# Reading a nanobody interface on a FeoA domain

The binder, a nanobody, covers a surface of a bacterial FeoA domain protein where the two ends of the chain meet strands, loops and short helices. Charged side chains lie here alongside hydrophobic ones.

Target sequence: MSLTDVQGGKRVRFVAVDGGRVLQGRLAALGLVPGAEIQVVQNEGRGPVILSVGSSRMALGRGMADKILVI

Starting nanobody: QVQLQESGGGLVQAGGSLRLSCAASGSISIIRTTGWYRQAPGKEREFVAAIKWNGRLFYADSVKGRFTISRDNAKNTVYLQMNSLKPEDTAVYYCAVIIKLGGYKLYWGQGTQVTVSS

In silico complex, binder last:
Amino acid sequence: MSLTDVQGGKRVRFVAVDGGRVLQGRLAALGLVPGAEIQVVQNEGRGPVILSVGSSRMALGRGMADKILVI
Amino acid sequence: QVQLQESGGGLVQAGGSLRLSCAASGSISIIRTTGWYRQAPGKEREFVAAIKWNGRLFYADSVKGRFTISRDNAKNTVYLQMNSLKPEDTAVYYCAVIIKLGGYKLYWGQGTQVTVSS
């Protein structure tokens, strides 16, 4: 499933991204690497998906969130 | 409630190709993601490829450009076309599905052996 499928309050792990090395590098700088634990803080079905990785929080647009495979 | 039947594994020489199939039956309307993982002897199971219900595709970096995942909705079957096979692709390949039924559940197939000889 991708981040857009994850209900708020759930924990998931990063598996892969549908994107090239530049996108992979940007996500890695944010702590989004294979095996990273992600807390989905908020996902209301529209608007950005709010997530927490480590001690950092971030908002991802739904287009980007759909490109991130989690388990 | 969901049954998986894997097929297509075997022995092939380096540079060769195989196509794996994962046919799903039962309560298939709740499947959100279908994919492939593999496990070589002495290693942890690793992600290979997945196809999401909306058609989005995902690949491990190690297989990009060589493997292609696809879906035939009429047969409820997901395929993994593996081209340009290398000895390091040798593993048991597992079909995996993620279903949504209240929460999310991960189901594994029994696995199919792929052996790539030099």
């Amino acid at each position: 499933m991708s981040l857009t499928d994850v209900q708020g309050g759930k924990r998931v792990r990063f598996v892969a991204v549908d994107g090239g090395r530049v996108l992979q590098g940007r996500l890695a700088a944010l702590g989004l690497v294979p095996g990273a634990e992600i807390q989905v803080v908020q996902n209301e079905g529209r608007g950005p998906v709010i997530l927490s990785v480590g001690s950092s929080r971030m908002a991802l647009g739904r287009g980007m969130a759909d490109k991130i495979l989690v388990i | 409630q969901v049954q998986l039947q894997e097929s297509g594994g075997g022995l092939v020489q380096a540079g060769g190709s195989l196509r794996l199939s994962c046919a799903a039956s039962g309560s298939i309307s709740i499947i959100r993601t279908t994919g492939w993982y593999r496990q070589a002897p002495g290693k942890e199971r690793e992600f290979v490829a997945a196809i999401k219900w909306n058609g989005r595709l995902f690949y491990a970096d190690s297989v990009k450009g060589r493997f292609t995942i696809s879906r035939d909705n009429a047969k409820n079957t997901v395929y993994l076309q593996m081209n340009s096979l290398k000895p390091e692709d040798t593993a048991v390949y597992y079909c995996a599905v993620i279903i949504k039924l209240g929460g999310y559940k991960l189901y594994w197939g029994q696995g199919t052996q792929v052996t790539v000889s030099s």

All structures and binding outcomes here come from computation, with nothing measured. Numbering is sequential along each chain and follows no antibody scheme. Mutations are always in the nanobody, whose binding loops are CDR1, CDR2 and CDR3. Each mutant is compared with the parent, the best design so far.

## 1. R56M and F58Y

Problem: What do R56M and F58Y, both in CDR2, do to the starting design?

Solution: They are expected to hurt badly. Binder R56 forms salt bridges with target D18 and D66, which neutral methionine cannot make. Binder F58 rests on target A16, V17, D18, K67, I68 and L69, where an added hydroxyl may not fit. The mutant has no reliable pose, and the parent stays.

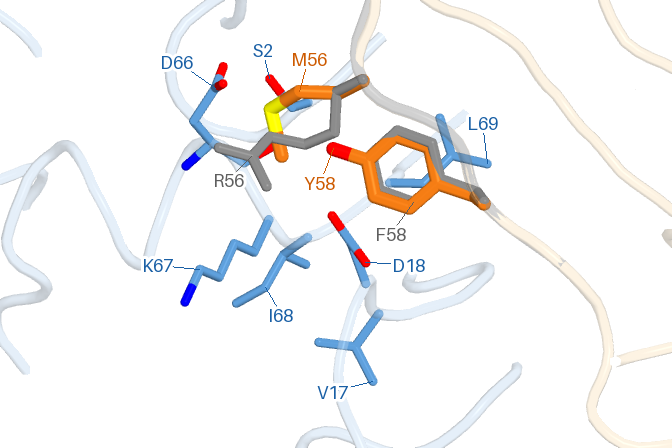
R56M and F58Y are overlaid on the parent's pose near target D18, D66 and L69, with old side chains gray, new ones orange and target residues blue. Here and below, any dashes link polar atoms that lie close in one sampled model; some don't hold up in repeat predictions, and the text doesn't count them.

## 2. F58N and Y104S

Problem: How does F58N fare with Y104S in CDR3?

Solution: This is a far poorer predicted binder and is dropped. Binder Y104 lies against target M1 and D5 and hydrogen-bonds to the D5 backbone. Trading two rings for small polar groups probably sacrifices packing, though no dependable pose emerges to confirm it.

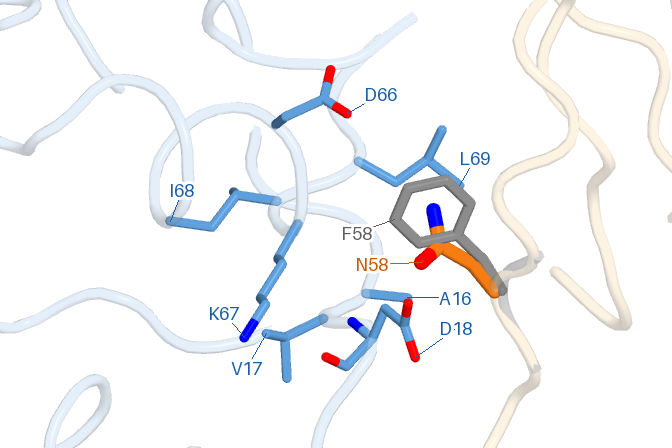
F58N is overlaid on the parent's pose near target V17, K67 and L69.

## 3. T33L

Problem: What follows from T33L alone, in CDR1?

Solution: Binding becomes much less likely, by the model, so threonine stays. Binder T33 hydrogen-bonds to the backbone of target M1. Leucine is bulkier and lacks a hydroxyl, and either difference could explain why the complex is no longer placed with confidence.

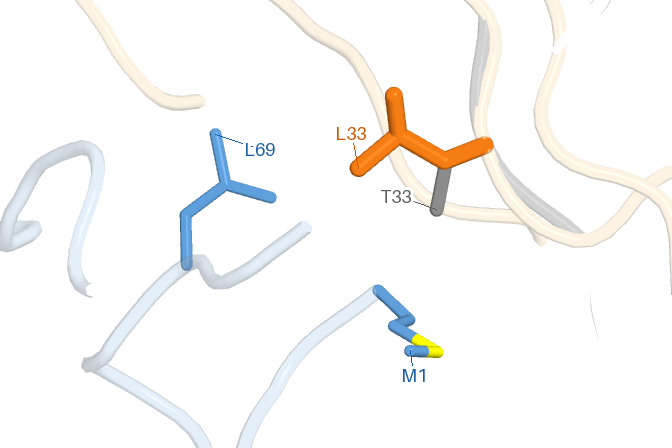
T33L is overlaid on the parent's pose beside target M1 and L69.

## 4. T33I and R56I

Problem: What if the binder takes both T33I and R56I?

Solution: A large predicted loss rules the pair out. Isoleucine keeps threonine's branching, but its side chain can neither hydrogen-bond to target M1 nor pair with target D18 and D66. The pose is uncertain, and either mutation could be responsible.

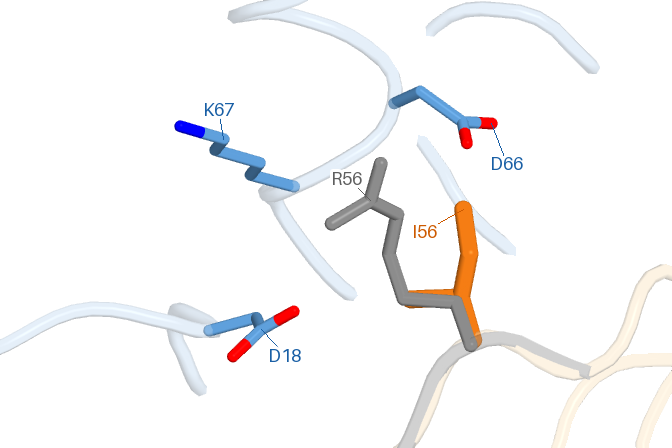
R56I is overlaid on the parent's pose near target D18, D66 and K67.

## 5. K52R and F58N

Problem: How does K52R in CDR2 combine with F58N?

Solution: The mutant is far less likely to bind, by the model, and is discarded. Binder K52 forms salt bridges with target D5 and D66 and hydrogen bonds with target S2 and T4. Arginine keeps the charge in a larger group. With the F58 ring also gone and no trustworthy pose, its own effect is unknown.

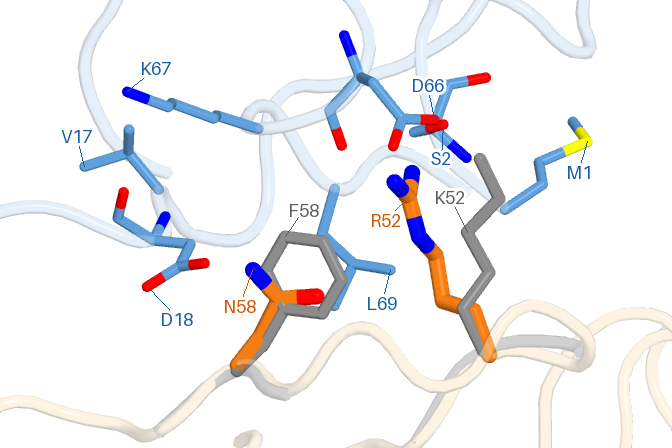
K52R and F58N are overlaid on the parent's pose near target S2, D66 and L69.

## 6. L57K and I98G

Problem: What comes of L57K in CDR2 with I98G in CDR3?

Solution: Predicted binding is about unchanged, and the parent stays. Either side chain at binder position 57 only grazes target D18. Glycine gives up I98's faint contacts with target M1, V70 and I71. Meanwhile, binder R32 gains a salt bridge to target D5 and binder K100 a hydrogen bond to its backbone, without net benefit.

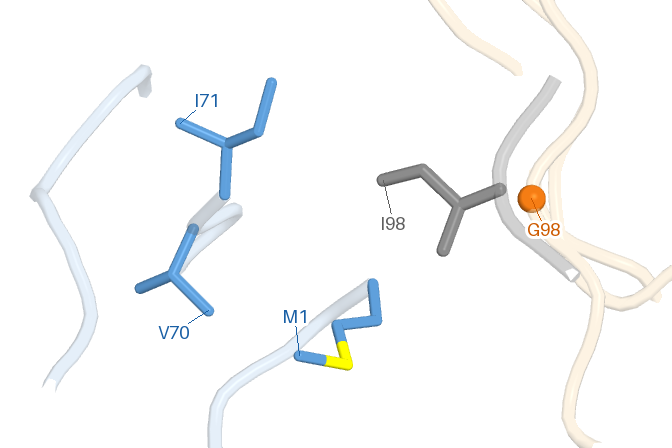
I98G is shown beside target M1, V70 and I71.

## 7. W53D and G103D

Problem: What is the effect of W53D in CDR2 with G103D in CDR3?

Solution: The pair is expected to help, and this mutant becomes the parent. Binder W53 only brushes target D5, G103 has no lasting contact, and neither aspartate holds on to the target. The contacts do not explain the gain or show which mutation supplies it.

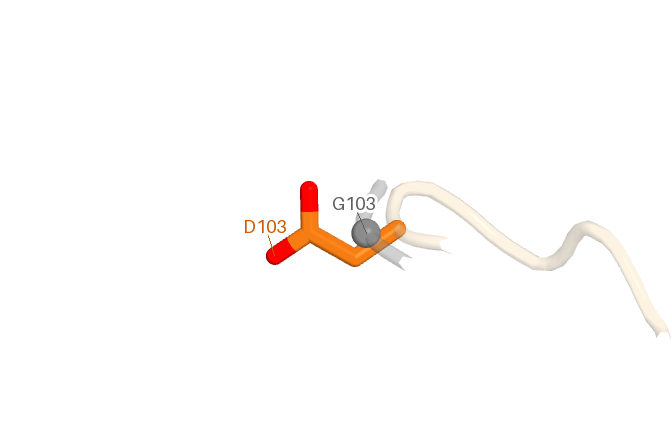
G103D is shown with no target residue near enough to draw.

## 8. F58M and Y104V

Problem: How does the new parent respond to F58M and Y104V?

Solution: It becomes a much poorer predicted binder, so both are rejected. Flexible methionine may cover the target patch around V17 and L69 less well than a flat ring, and valine may be too short to reach target M1. With no credible pose, both ideas remain inferences.

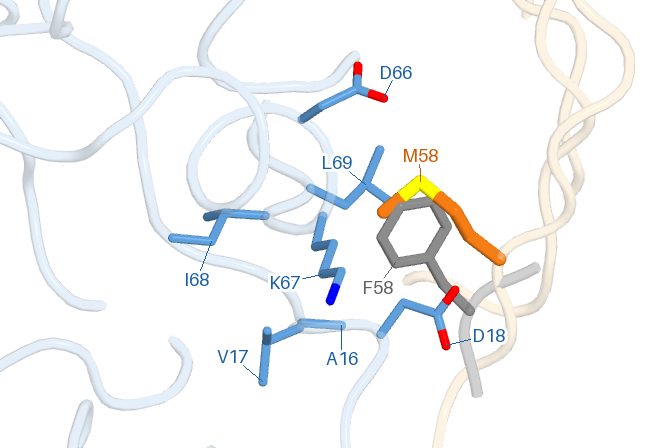
F58M is shown near target V17, K67 and L69.

## 9. F58M and Y104T

Problem: And if F58M is paired with Y104T?

Solution: This too is expected to hurt severely and is dropped. Threonine restores a hydroxyl at binder position 104, but lacks tyrosine's reach and broad surface against target M1. The pose is again unresolved, and the shared F58M could account for both results.

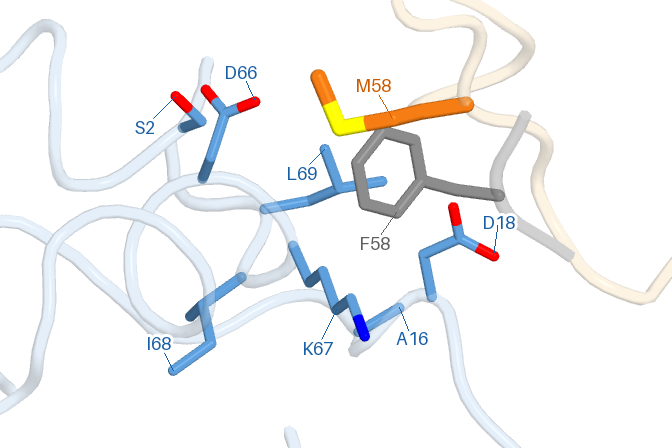
F58M is shown near target A16, D18 and L69.

## 10. K52N and L57Y

Problem: What do K52N and L57Y do together in CDR2?

Solution: By the model, binding is far less likely, and the parent stands. Short, neutral asparagine cannot replace K52's salt bridges to target D5 and D66. That seems a likelier cause than changing binder L57, which hardly meets target D18, but no firm pose is available to check.

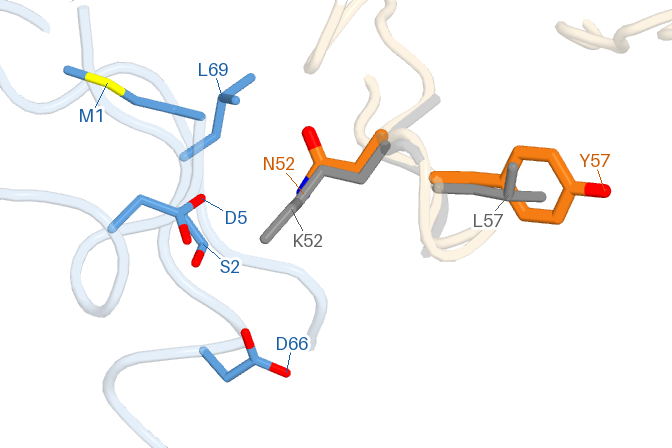
K52N and L57Y are shown with target S2, D5 and D66.

## 11. I30S and L106V

Problem: How do I30S in CDR1 and L106V in CDR3 compare with the parent?

Solution: They make little predicted difference and are not carried forward. Binder position 30 has no stable target contact before or after. The shorter valine loses L106's packing against target I71, which suggests that this parent can spare that contact.

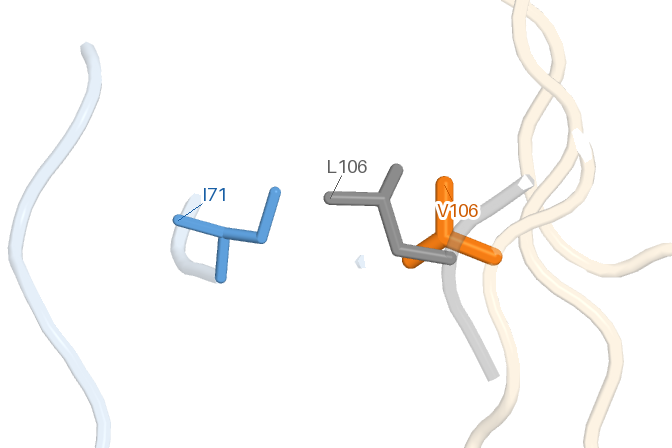
L106V is shown beside target I71.

## 12. I30R and I98Q

Problem: What happens with I30R and I98Q?

Solution: The mutant is a far better predicted binder and becomes the parent. Where binder I98 only skims target M1 and V70, glutamine hydrogen-bonds to both backbones and packs against target M1 and I71. Its amide seems well suited to linking the target's two ends. Binder Y104 also shifts, losing its packing on target D5 but gaining packing on K10 and a bond to the Q7 backbone. Binder R30 makes no persistent contact, so Q98 is the likelier contributor, though neither is tested alone.

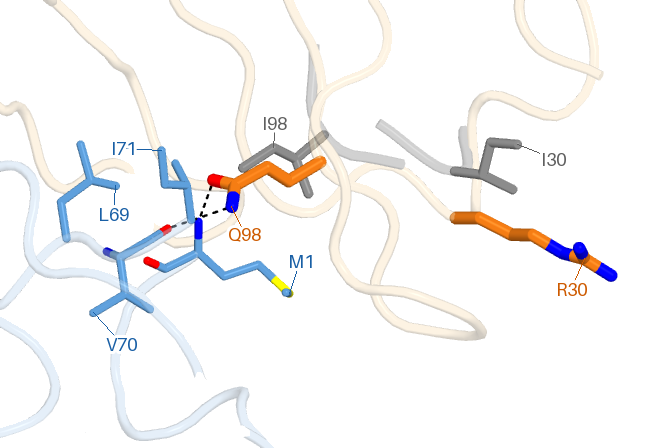
I98Q and I30R are shown with target M1, V70 and I71.

## 13. I99V

Problem: What does I99V in CDR3 change?

Solution: The mutant is about as likely to bind, by the model, so I99 stays. Removing one methyl group ends a marginal contact with target M1, and binder Q98 stops packing against target I71. Neither contact appears essential.

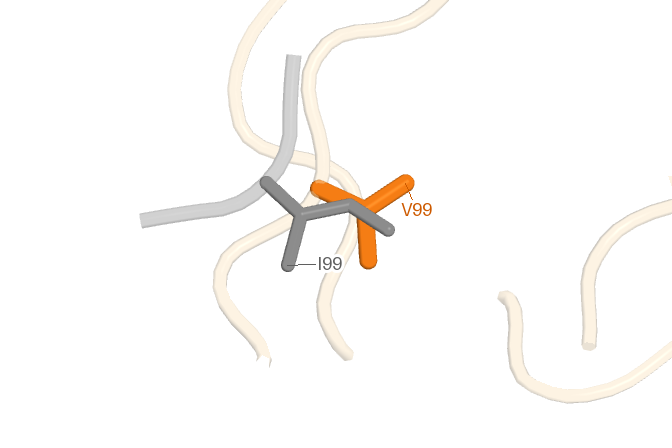
I99V is shown with no target residue within drawing range.

## 14. R56L and L57Y

Problem: How do the neighbouring mutations R56L and L57Y fare?

Solution: They are expected to do great harm and are set aside. Leucine offers no charge to target D18 and D66, and its side chain cannot repeat R56's hydrogen bond to the D66 backbone. No convincing pose forms, and a contribution from L57Y cannot be excluded.

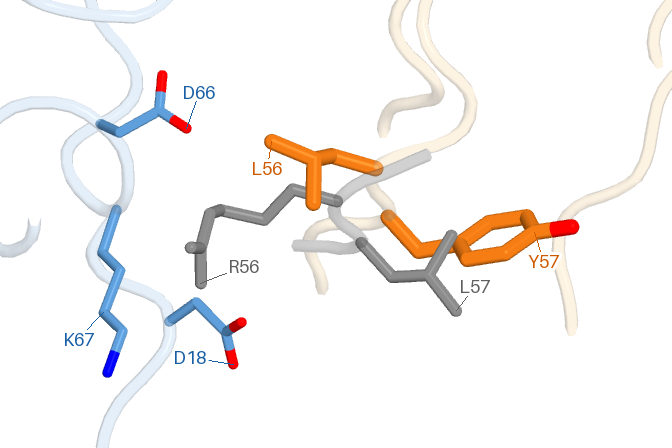
R56L and L57Y are shown near target D18, D66 and K67.

## 15. R56K and Y104Q

Problem: What results from R56K with Y104Q?

Solution: Predicted binding falls sharply, and the parent is kept. Binder K56 retains the salt bridge to target D18 but merely packs against D66, which also loses its hydrogen bond from binder N54. Arginine's broad, forked tip may be what spans both aspartates. Binder Q104 touches target M1 and V12, giving up tyrosine's contacts with target V6, Q7 and K10, so the loss could arise at either site.

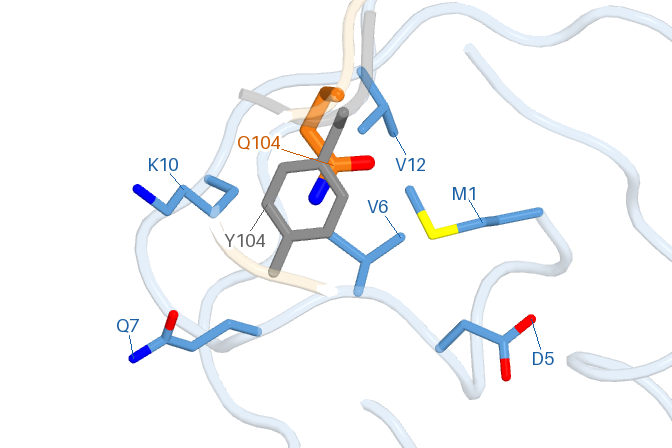
Y104Q is shown among target M1, Q7, K10 and V12.

## 16. R56M and Y104L

Problem: What about R56M with Y104L?

Solution: This much poorer predicted binder is also dropped. Binder M56 packs against target D66 without either salt bridge, and L104 touches target M1 and V12 without the bond to Q7. The disruption spreads: binder N54 loses its bond to target D66, and binder Q98 lets go of target V70 and I71. Hydrophobic packing apparently cannot replace this polar network.

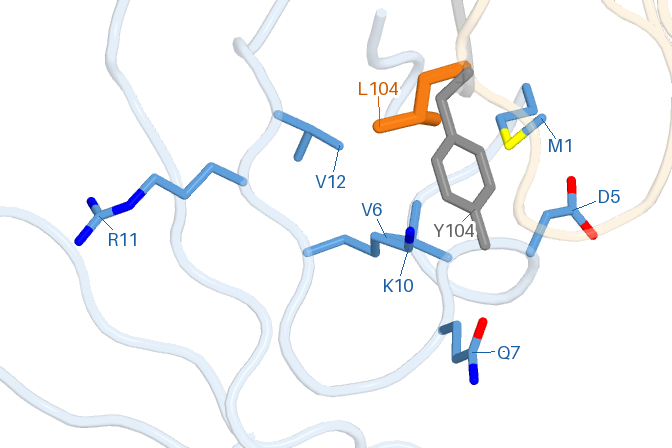
Y104L is shown among target M1, V6, Q7 and V12.

## 17. T33D and K52Y

Problem: How does the parent take T33D and K52Y?

Solution: The model makes binding much less likely, and neither is kept. Tyrosine removes the charge that pairs with target D5 and D66, while aspartate puts a negative charge where binder T33 bonds to the target M1 backbone. Both plausibly suit this acidic area poorly, but the mutant's placement is too uncertain to tell.

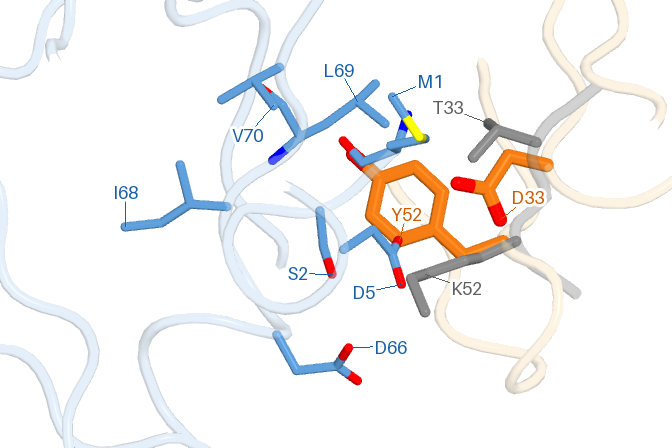
K52Y and T33D are overlaid on the parent's pose near target M1, D5 and D66.

## 18. L106V

Problem: What does L106V do alone in the present parent?

Solution: It is expected to help, and the mutant becomes the parent. Valine keeps the packing against target I71, and binder Y37 joins in. Binder D103 gains a salt bridge to target K10, and binder Y104 a bond to the target D5 backbone. The smaller side chain may let the surfaces settle together. In mutant 11 it brought no gain alongside I30S and before Q98 and R30 arrived, so its value seems to depend on context.

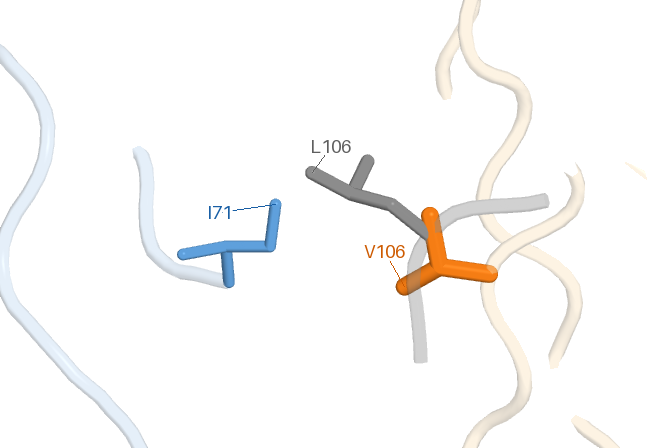
L106V is shown next to target I71.

## 19. T33S and Y104F

Problem: What is the effect of T33S with Y104F?

Solution: The mutant is a poorer predicted binder, so the parent stays. Binder S33 keeps the bond to the target M1 backbone, and binder K52 gains one to target S2. Binder F104 still packs against target M1 and D5, but loses the backbone bonds to D5 and Q7 and the packing on V6, Q7 and K10. The missing hydroxyl is a plausible cause, though T33S may contribute.

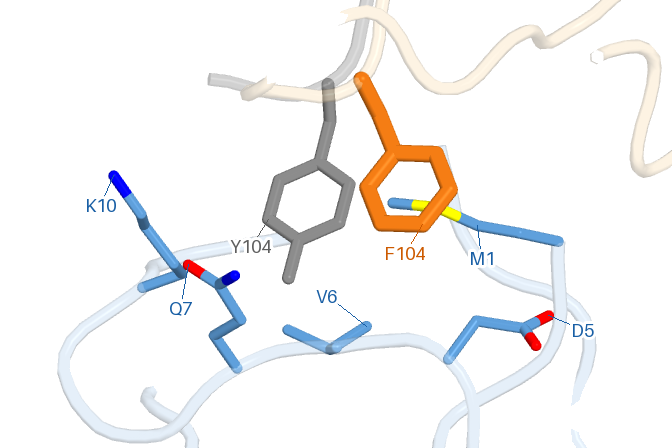
Y104F is shown among target M1, D5, Q7 and K10.

## The resulting design and what the target wants

Mutant 18 is the best overall, carrying I30R, W53D, I98Q, G103D and L106V. It is a far better predicted binder than the start, with a confidently modelled interface.

Final nanobody: QVQLQESGGGLVQAGGSLRLSCAASGSISRIRTTGWYRQAPGKEREFVAAIKDNGRLFYADSVKGRFTISRDNAKNTVYLQMNSLKPEDTAVYYCAVQIKLGDYKVYWGQGTQVTVSS

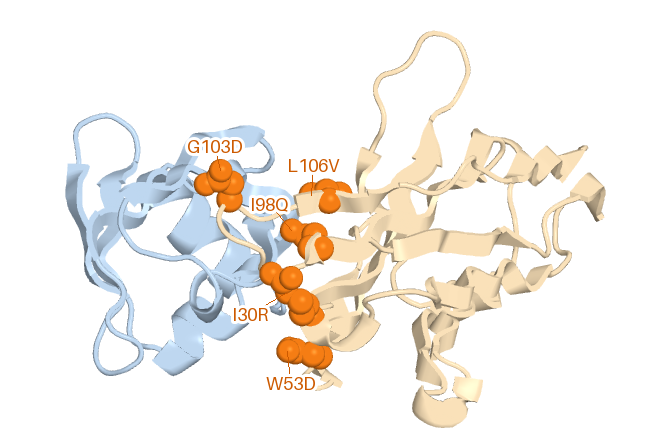
The whole final complex is shown with the target pale blue, the binder pale orange and side chains that differ from the start as orange spheres.

The predictions favor positive charge facing the target's aspartates: binder K52 between D5 and D66, and binder R56 between D18 and D66, supported by N54. They favor aromatic rings on the neighbouring strands, with binder F58 over target V17, K67 and L69 and framework F47 over target V15, A16 and L69. Framework D61 and K64 add hydrogen bonds to target Q24 and the G19 backbone.

Near the target's chain ends, they favor side chains that can bond to backbone: a small hydroxyl at binder 33, glutamine at 98 and tyrosine at 104. A compact valine at binder 106 joins Y37 and W108 around target I71, while binder D103 pairs with target K10.

The predictions argue against leucine at binder 33 and against replacing K52, R56, F58 or Y104. Every mutant altering one of those four fares worse, even with similar side chains, although each carries two mutations and individual blame remains uncertain.